Scientist: The target is a CobW C-terminal domain-containing protein from Cyanobacteriota: MTGEYNTLLPTQQNEKAQIWIIGTREQVVHLINECYVKRLASDRAKFTPIVPAPFATGKVMTVLMR

The starting antibody Fv, with heavy (HC) and light (LC) chains each numbered sequentially: VH: QVQLVQSGAEVKKPGSSVKVSCKASGGTSPNNVISWVRQAPGQGLEWMGWILPALGITNYAQKFQGRVIITADESSNTAYMELNSLKSEDTAVYYCAKIVQYFDEDDEDDLSLFLDIWGQGTMVTVSS VL: DIVLTQTPLSLPVSLGDQASISCRSSQSLLDSNGYSYLHWYLQKPGQSPKLLIYKVSNRASGVPDRFSGSGSGTDFTLKISRVEAEDLGVYFCSQIDETYITTFGAGTKLELK

Here is the predicted structure of the unmutated complex.
């Protein structure tokens, strides 16, 4: 078992583009809202839940699939 | 609506393993964190771990670290919890539950997190 | 290491009574914005837990207004203004933090005298 980190990327071929937001929780929340306001996302629920970033201790992350 | 349907009850011997499935229907699995919680007979609820299926990211309760493996198959909208080296004290009902993340329309920084949708539970009995 | 302590563990009532259940956290649940992420669940016999109250005082969809939650920081209360038969079961308080680590109280069994 790879502990907390199984896979950081979905399988690739014919996959949607991914927008990754990594930072402090405040930065990530702010950028989710910015993407929504600027219409990069039609709904804020299209982002994954904010989770700890496994490769960046102390940071959090979310992903939007486009 | 979103439903979580779990696999059927299991009877296991000490030292063996069990793998419980949790299939989501009526919703999107990439935007869900699935949490696993168990309840021994007559006891309270005990959190075991969670998975974000879209990214394969997991987190396990320290008590279960090294014995639990939580996985997901996005193509079937199914999460799995495998518990190894079973003991009699692992006899319990095992639940999966969906974590809801909610953004307040009036306060962009206000996120609500709670377990909203629960599976029906899977009884696992460990007996010699 | 958050511990949620519920009192009482058993609460015998008559139908129509008021009921009050306490949940105390070993650490403040207050976030930087002044919110406490404490939730209440009801588990009826043979059923999964169901969300009753989220974020201290917000009723989940379909929950009657005879249920109310209050509190902040470390001390939280669930009240039922007039107990009905469908309200019997075990009530759990719970918290989930920003890393989705989840803690539950031991439960309070609401039962008929």
């Amino acid at each position: 078992m790879t502990g907390e980190y199984n896979t950081l990327l979905p399988t690739q071929q014919n996959e949607k583009a991914q927008i990754w937001i990594i930072g402090t929780r405040e930065q990530v929340v702010h950028l989710i809202n910015e993407c929504y306001v600027k219409r990069l996302a039609s709904d804020r629920a299209k982002f994954t839940p904010i989770v700890p970033a496994p490769f960046a201790t102390g940071k959090v992350m979310t992903v939007l699939m486009r | 609506q979103v439903q979580l349907v779990q696999s059927g009850a299991e009877v296991k011997k000490p030292g063996s393993s069990v793998k419980v499935s949790c299939k989501a229907s009526g919703g999107t699995s990439p935007n869900n964190v699935i949490s696993w919680v168990r309840q021994a007979p007559g006891q309270g609820l005990e959190w075991m771990g969670w998975i974000l299926p879209a990214l394969g990211i997991t987190n396990y309760a320290q008590k279960f670290q090294g014995r639990v493996i939580i996985t997901a198959d996005e193509s079937s909208n199914t999460a799995y919890m495998e518990l190894n080296s079973l003991k009699s004290e692992d006899t319990a009902v095992y639940y999966c539950a969906k974590i809801v993340q909610y953004f307040d329309e009036d306060d962009e920084d206000d996120l609500s997190l709670f377990l909203d949708i629960w599976g029906q539970g899977t009884m696992v009995t460990v007996s010699s | 290491d958050i511990v949620l302590t519920q009192t009482p563990l058993s609460l015998p009532v008559s139908l129509g009574d008021q009921a009050s259940i306490s949940c105390r956290s070993s650490q403040s649940l207050l976030d930087s914005n002044g919110y406490s992420y404490l939730h209440w669940y009801l588990q009826k016999p043979g059923q999964s837990p169901k969300l009753l109250i989220y974020k201290v005082s917000n009723r989940a969809s379909g929950v009657p207004d005879r249920f109310s939650g209050s509190g902040s920081g470390t001390d939280f209360t669930l009240k039922i203004s007039r107990v009905e038969a469908e309200d019997l079961g075990v009530y759990f308080c719970s918290q989930i933090d920003e890393t989705y680590i989840t803690t539950f109280g031991a439960g309070t069994k609401l039962e008929l005298k």

All structures and binding outcomes here are computed, not measured.

Would the first trial, HC A54I, disrupt binding?

Colleague: No, predicted binding looks undisturbed. In CDR-H2, HC Ala54 only grazes target Pro10, Thr48 and Met65. The larger isoleucine rests against Met65, but the pose shifts and no clear benefit follows. The starting design remains the incumbent.

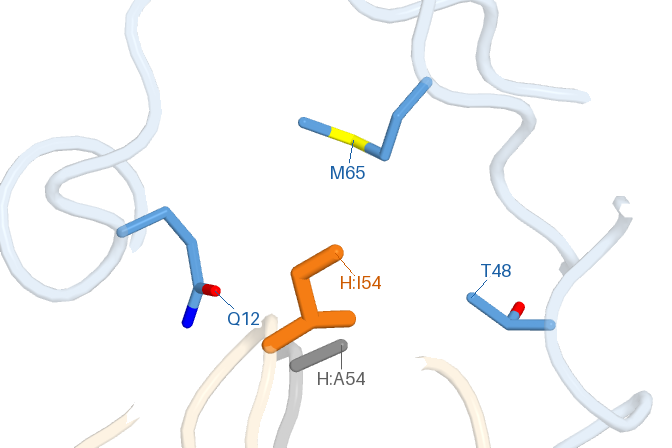
HC A54I, with the old side chain gray, the new one orange, and target Gln12, Thr48 and Met65 blue. Each close-up shows one of several predicted models, with close polar atoms joined by dashes; the text follows the consensus of the predictions, so the two can differ.

Scientist: Does HC P30I bind more tightly or more loosely than the incumbent?

Colleague: Neither; it is predicted to bind about as well, and is set aside. Neither proline nor isoleucine makes a lasting target contact from this CDR-H1 position.

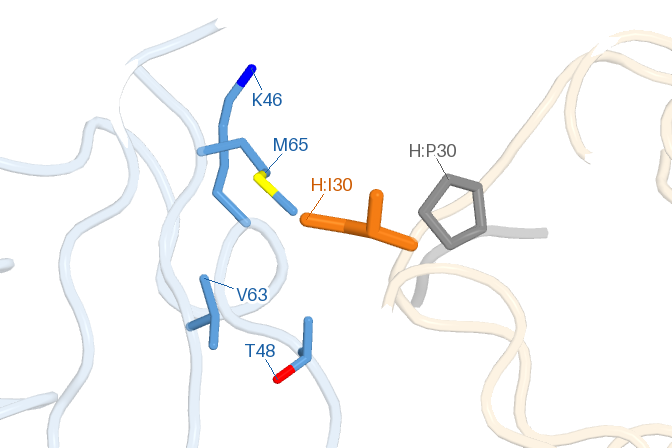
HC P30I with target Lys46, Thr48, Val63 and Met65.

Scientist: What's the verdict on HC E108D?

Colleague: Neutral in the prediction, so glutamate stays. The shorter aspartate in CDR-H3 still lies against target Asn33, and losing the backbone hydrogen bond to that residue seems to cost little.

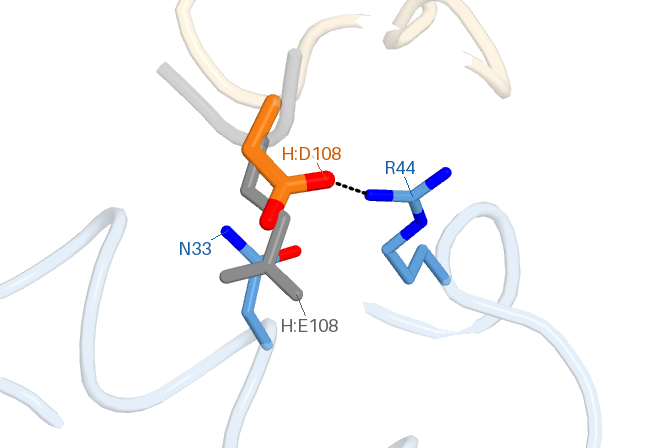
HC E108D with target Asn33 and Arg44.

Scientist: Would HC E108P together with LC Y100L disrupt binding?

Colleague: No, the pair enhances predicted binding, and both are carried forward. HC Pro108 keeps the backbone hydrogen bond to target Asn33 without the packing. In CDR-L3, LC Leu100 retains tyrosine's contact with target Val51 but gives up those with Ile50. Meanwhile, HC Gln101 gains a hydrogen bond to the backbone of target Thr48. That bond or a stiffer loop may help, but neither substitution can be credited alone.

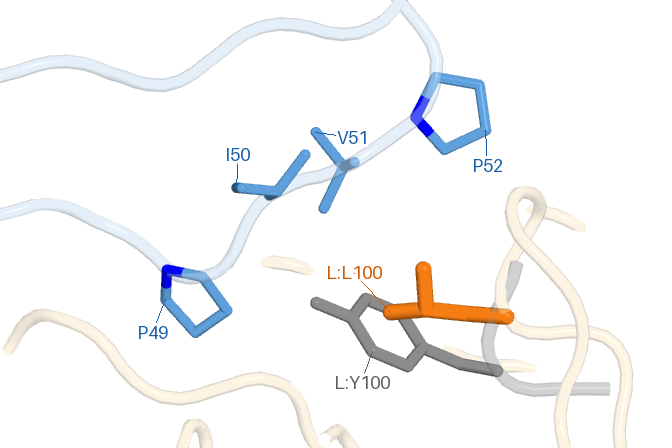
LC Y100L with target Pro49, Ile50, Val51 and Pro52.

Scientist: Is binding tighter or looser with HC S29I?

Colleague: Neither; it is expected to be about the same, so the incumbent stands. Neither side chain steadily engages the target from this CDR-H1 site. Changes elsewhere may cancel out: HC Leu55 picks up target Met61, for example, while HC Asn31 loses its hydrogen bond to the backbone of target Lys46.

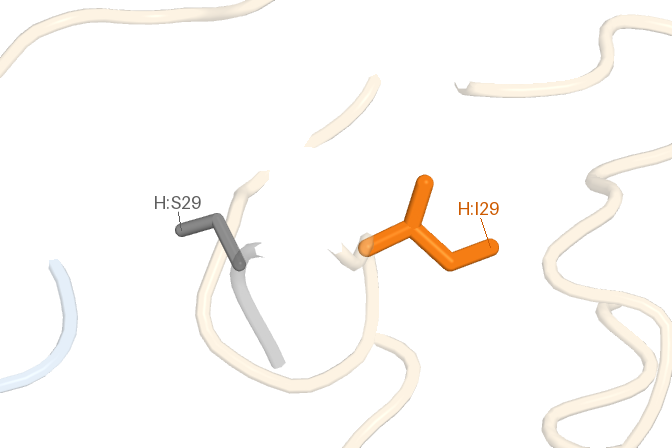
HC S29I, with the old binder overlaid on the new pose.

Scientist: What's the verdict on HC N32L?

Colleague: Neutral. Modelled binding is essentially unchanged, and the substitution is not kept. HC Asn32 in CDR-H1 merely brushes target Pro49, and leucine finds no regular partner, so there is probably little to lose.

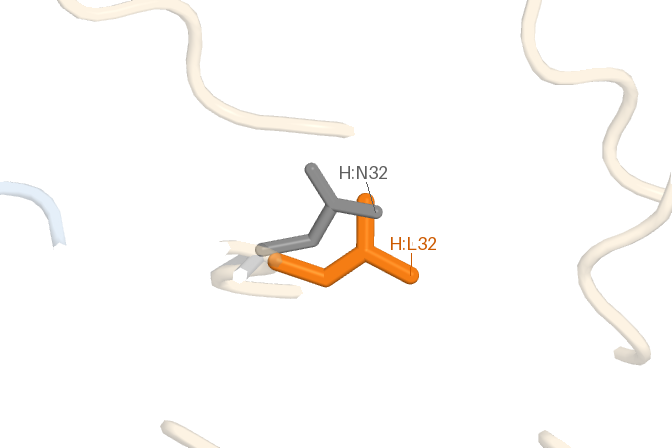
HC N32L, with the old binder overlaid on the new pose.

Scientist: Would HC Q101V disrupt binding?

Colleague: Yes, predicted binding is severely disrupted, so glutamine stays. From CDR-H3, HC Gln101 hydrogen-bonds to the backbone of target Thr48 and Ile50 while lying against Pro49. Valine's short, nonpolar side chain cannot make such bonds. That is the likely cause, although the variant cannot be placed reliably enough to read its contacts.

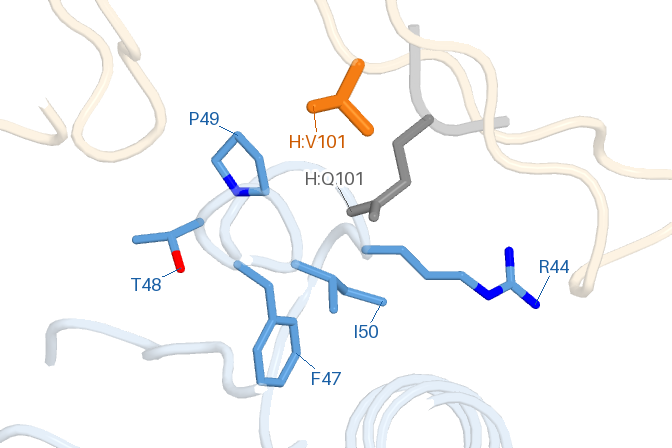
HC Q101V with target Arg44, Phe47, Thr48, Pro49 and Ile50.

Scientist: With HC S29I, N31T and N32L combined, does the antibody bind more tightly or more loosely?

Colleague: More tightly than the incumbent, by prediction, and all three are adopted. HC Asn31 contacts target Lys46 and Thr48, whereas threonine meets Met65, a nonpolar partner that may suit its methyl group. HC Ile29 and Leu32 make no persistent contact. Elsewhere, HC Leu55, Asn59 and Gln101 gain packing against target Met61, Gly3 and Ile50, respectively. The other two substitutions are neutral singly, which points toward N31T, but it may need their company.

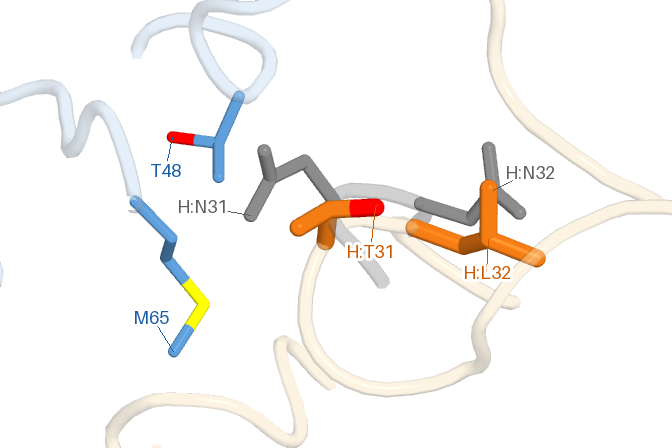
HC N31T and N32L with target Thr48 and Met65, the old binder overlaid on the new pose.

Scientist: What's the verdict on HC D109N?

Colleague: Neutral, with computed binding about level, so aspartate stays. Either residue only skims target Val29 from CDR-H3, suggesting that this charge matters little.

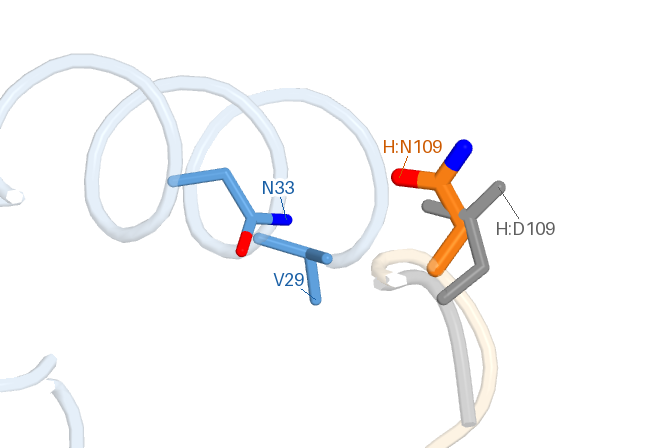
HC D109N with target Val29 and Asn33.

Scientist: Would HC A54I disrupt binding in the present incumbent?

Colleague: No, this time it enhances predicted binding and is kept. Alanine scarcely reaches target Gln18 and Met65, while isoleucine settles against both strand residues, with no shift in pose. The intervening substitutions may have positioned CDR-H2 so that extra bulk now fills a gap. A neutral result can depend on its background.

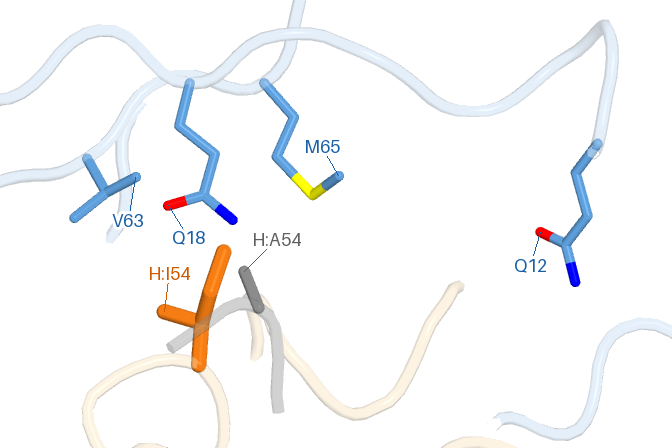
HC A54I with target Gln12, Gln18, Val63 and Met65.

Scientist: Does HC P108S tighten or loosen binding?

Colleague: Neither in the prediction, and proline remains. Serine preserves the hydrogen bond to target Asn33. That bond uses the antibody's backbone, which may explain the tolerance, and proline's rigidity appears dispensable.

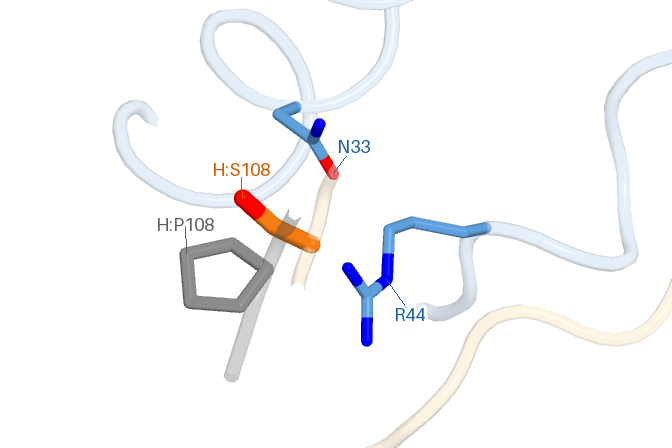
HC P108S with target Asn33 and Arg44.

Scientist: What's the verdict on HC L52R with HC P108Y?

Colleague: Unfavourable, with far weaker predicted binding, so both are dropped. HC Leu52 in CDR-H2 sits against target Thr48 and Val51. Arginine hydrogen-bonds to Thr48 and touches Val51 and Met61, while HC Tyr108 adds packing against target Asn33, Tyr36 and Arg44. However, the pose moves: HC Ile54 loses target Gln18 and Met65, and HC Leu55 loses target Val63. The bigger side chains may pry CDR-H2 off the strands, though this trial cannot separate their effects.

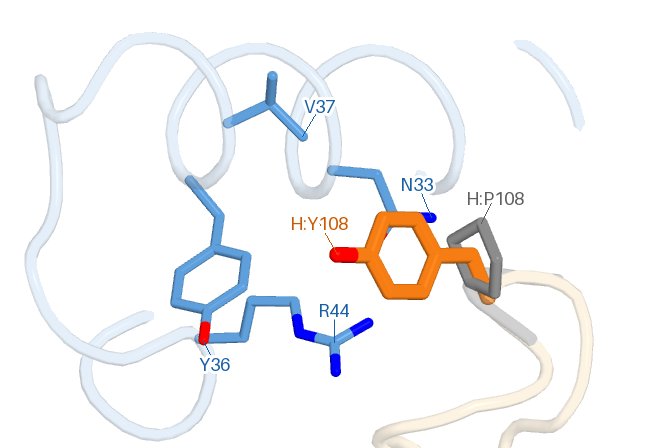
HC P108Y with target Asn33, Tyr36, Val37 and Arg44.

Scientist: Would HC I54Q, L55M and F103Y together disrupt binding?

Colleague: Yes, modelled binding falls sharply, and none is retained. HC Gln54 hydrogen-bonds to target Gln18 and touches Val63 and Met65. HC Met55 keeps leucine's target partners, Trp20, Met61 and Val63, and adds Thr62. In CDR-H3, HC Tyr103 meets target Ile32 and Arg44 as phenylalanine does. HC Thr31 loses target Met65, but the contacts hardly explain so large a drop. Burying new polar groups is one possible cost.

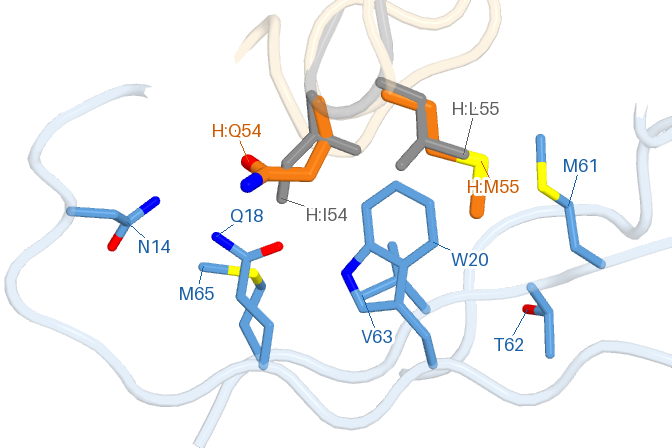
HC I54Q and L55M with target residues including Gln18, Trp20, Met61, Val63 and Met65, the old binder overlaid on the new pose.

Scientist: Does HC P30L bind more tightly or more loosely than the incumbent?

Colleague: More tightly, the prediction says, and it is carried forward. Where proline has no stable contact, leucine reaches target Met65, plausibly extending the hydrophobic cover around it. HC Ile57 also gains target Val51. Isoleucine at HC position 30 is neutral in the starting design, so side-chain shape, background or both may matter.

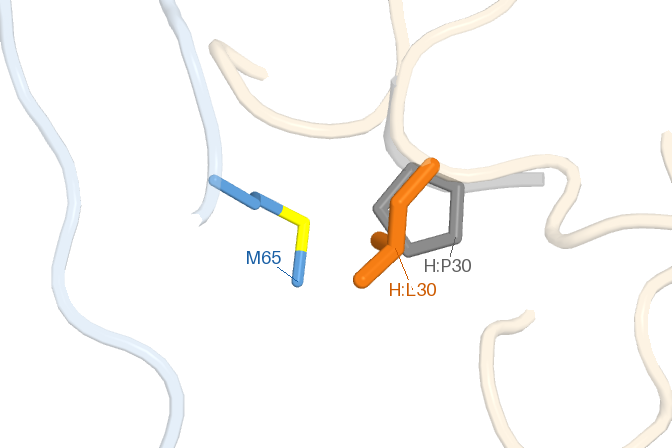
HC P30L with target Met65.

Scientist: What's the verdict on HC F103N with HC D104V?

Colleague: Unfavourable, with weaker predicted binding, so the incumbent stands. HC Asn103 loses phenylalanine's packing against target Ile32 and Arg44, and HC Val104 loses aspartate's faint touch on Arg44. HC Gln101 also loses its bond to the backbone of target Thr48. Removing the ring is a plausible cause, but it is not tested alone.

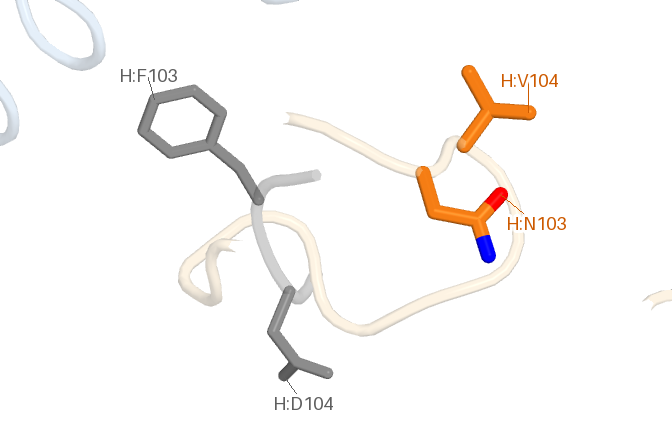
HC F103N and D104V, with the old binder overlaid on the new pose.

Scientist: Which design is best overall?

Colleague: The one carrying HC S29I, P30L, N31T, N32L, A54I and E108P with LC Y100L. It is predicted to bind far better than the start, with a confidently modelled interface: VH: QVQLVQSGAEVKKPGSSVKVSCKASGGTILTLVISWVRQAPGQGLEWMGWILPILGITNYAQKFQGRVIITADESSNTAYMELNSLKSEDTAVYYCAKIVQYFDEDDPDDLSLFLDIWGQGTMVTVSS VL: DIVLTQTPLSLPVSLGDQASISCRSSQSLLDSNGYSYLHWYLQKPGQSPKLLIYKVSNRASGVPDRFSGSGSGTDFTLKISRVEAEDLGVYFCSQIDETLITTFGAGTKLELK

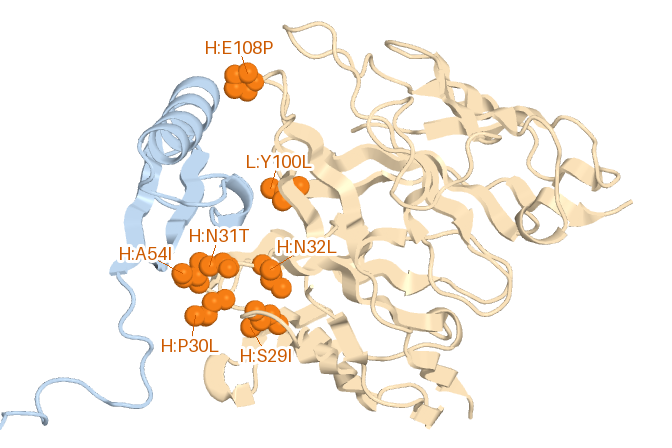
The whole final complex, with the target pale blue, the antibody pale orange and substituted side chains as orange spheres.

Scientist: What does this target want from a binder?

Colleague: The predictions favour largely nonpolar cover for its strands: HC Leu30, Thr31 and Ile54 around target Met65, and HC Leu55 against target Trp20, Met61 and Val63. Along the target loop from Thr48 to Pro52, they favour a glutamine at HC 101 to bond with the backbone, flanked by packing from HC Val33, Trp50, Leu52 and Ile57 and LC Thr99. On the helices, HC Phe103 supplies a ring for target Ile32 and Arg44, LC Glu98 meets target Arg25, and either proline or serine at HC 108 offers its backbone to target Asn33.

They argue against valine at HC 101 and, less specifically, against combinations that put large residues at HC 52 and 108 or make HC 54 or 103 more polar. Added contacts are best avoided when they displace the packing on the strands.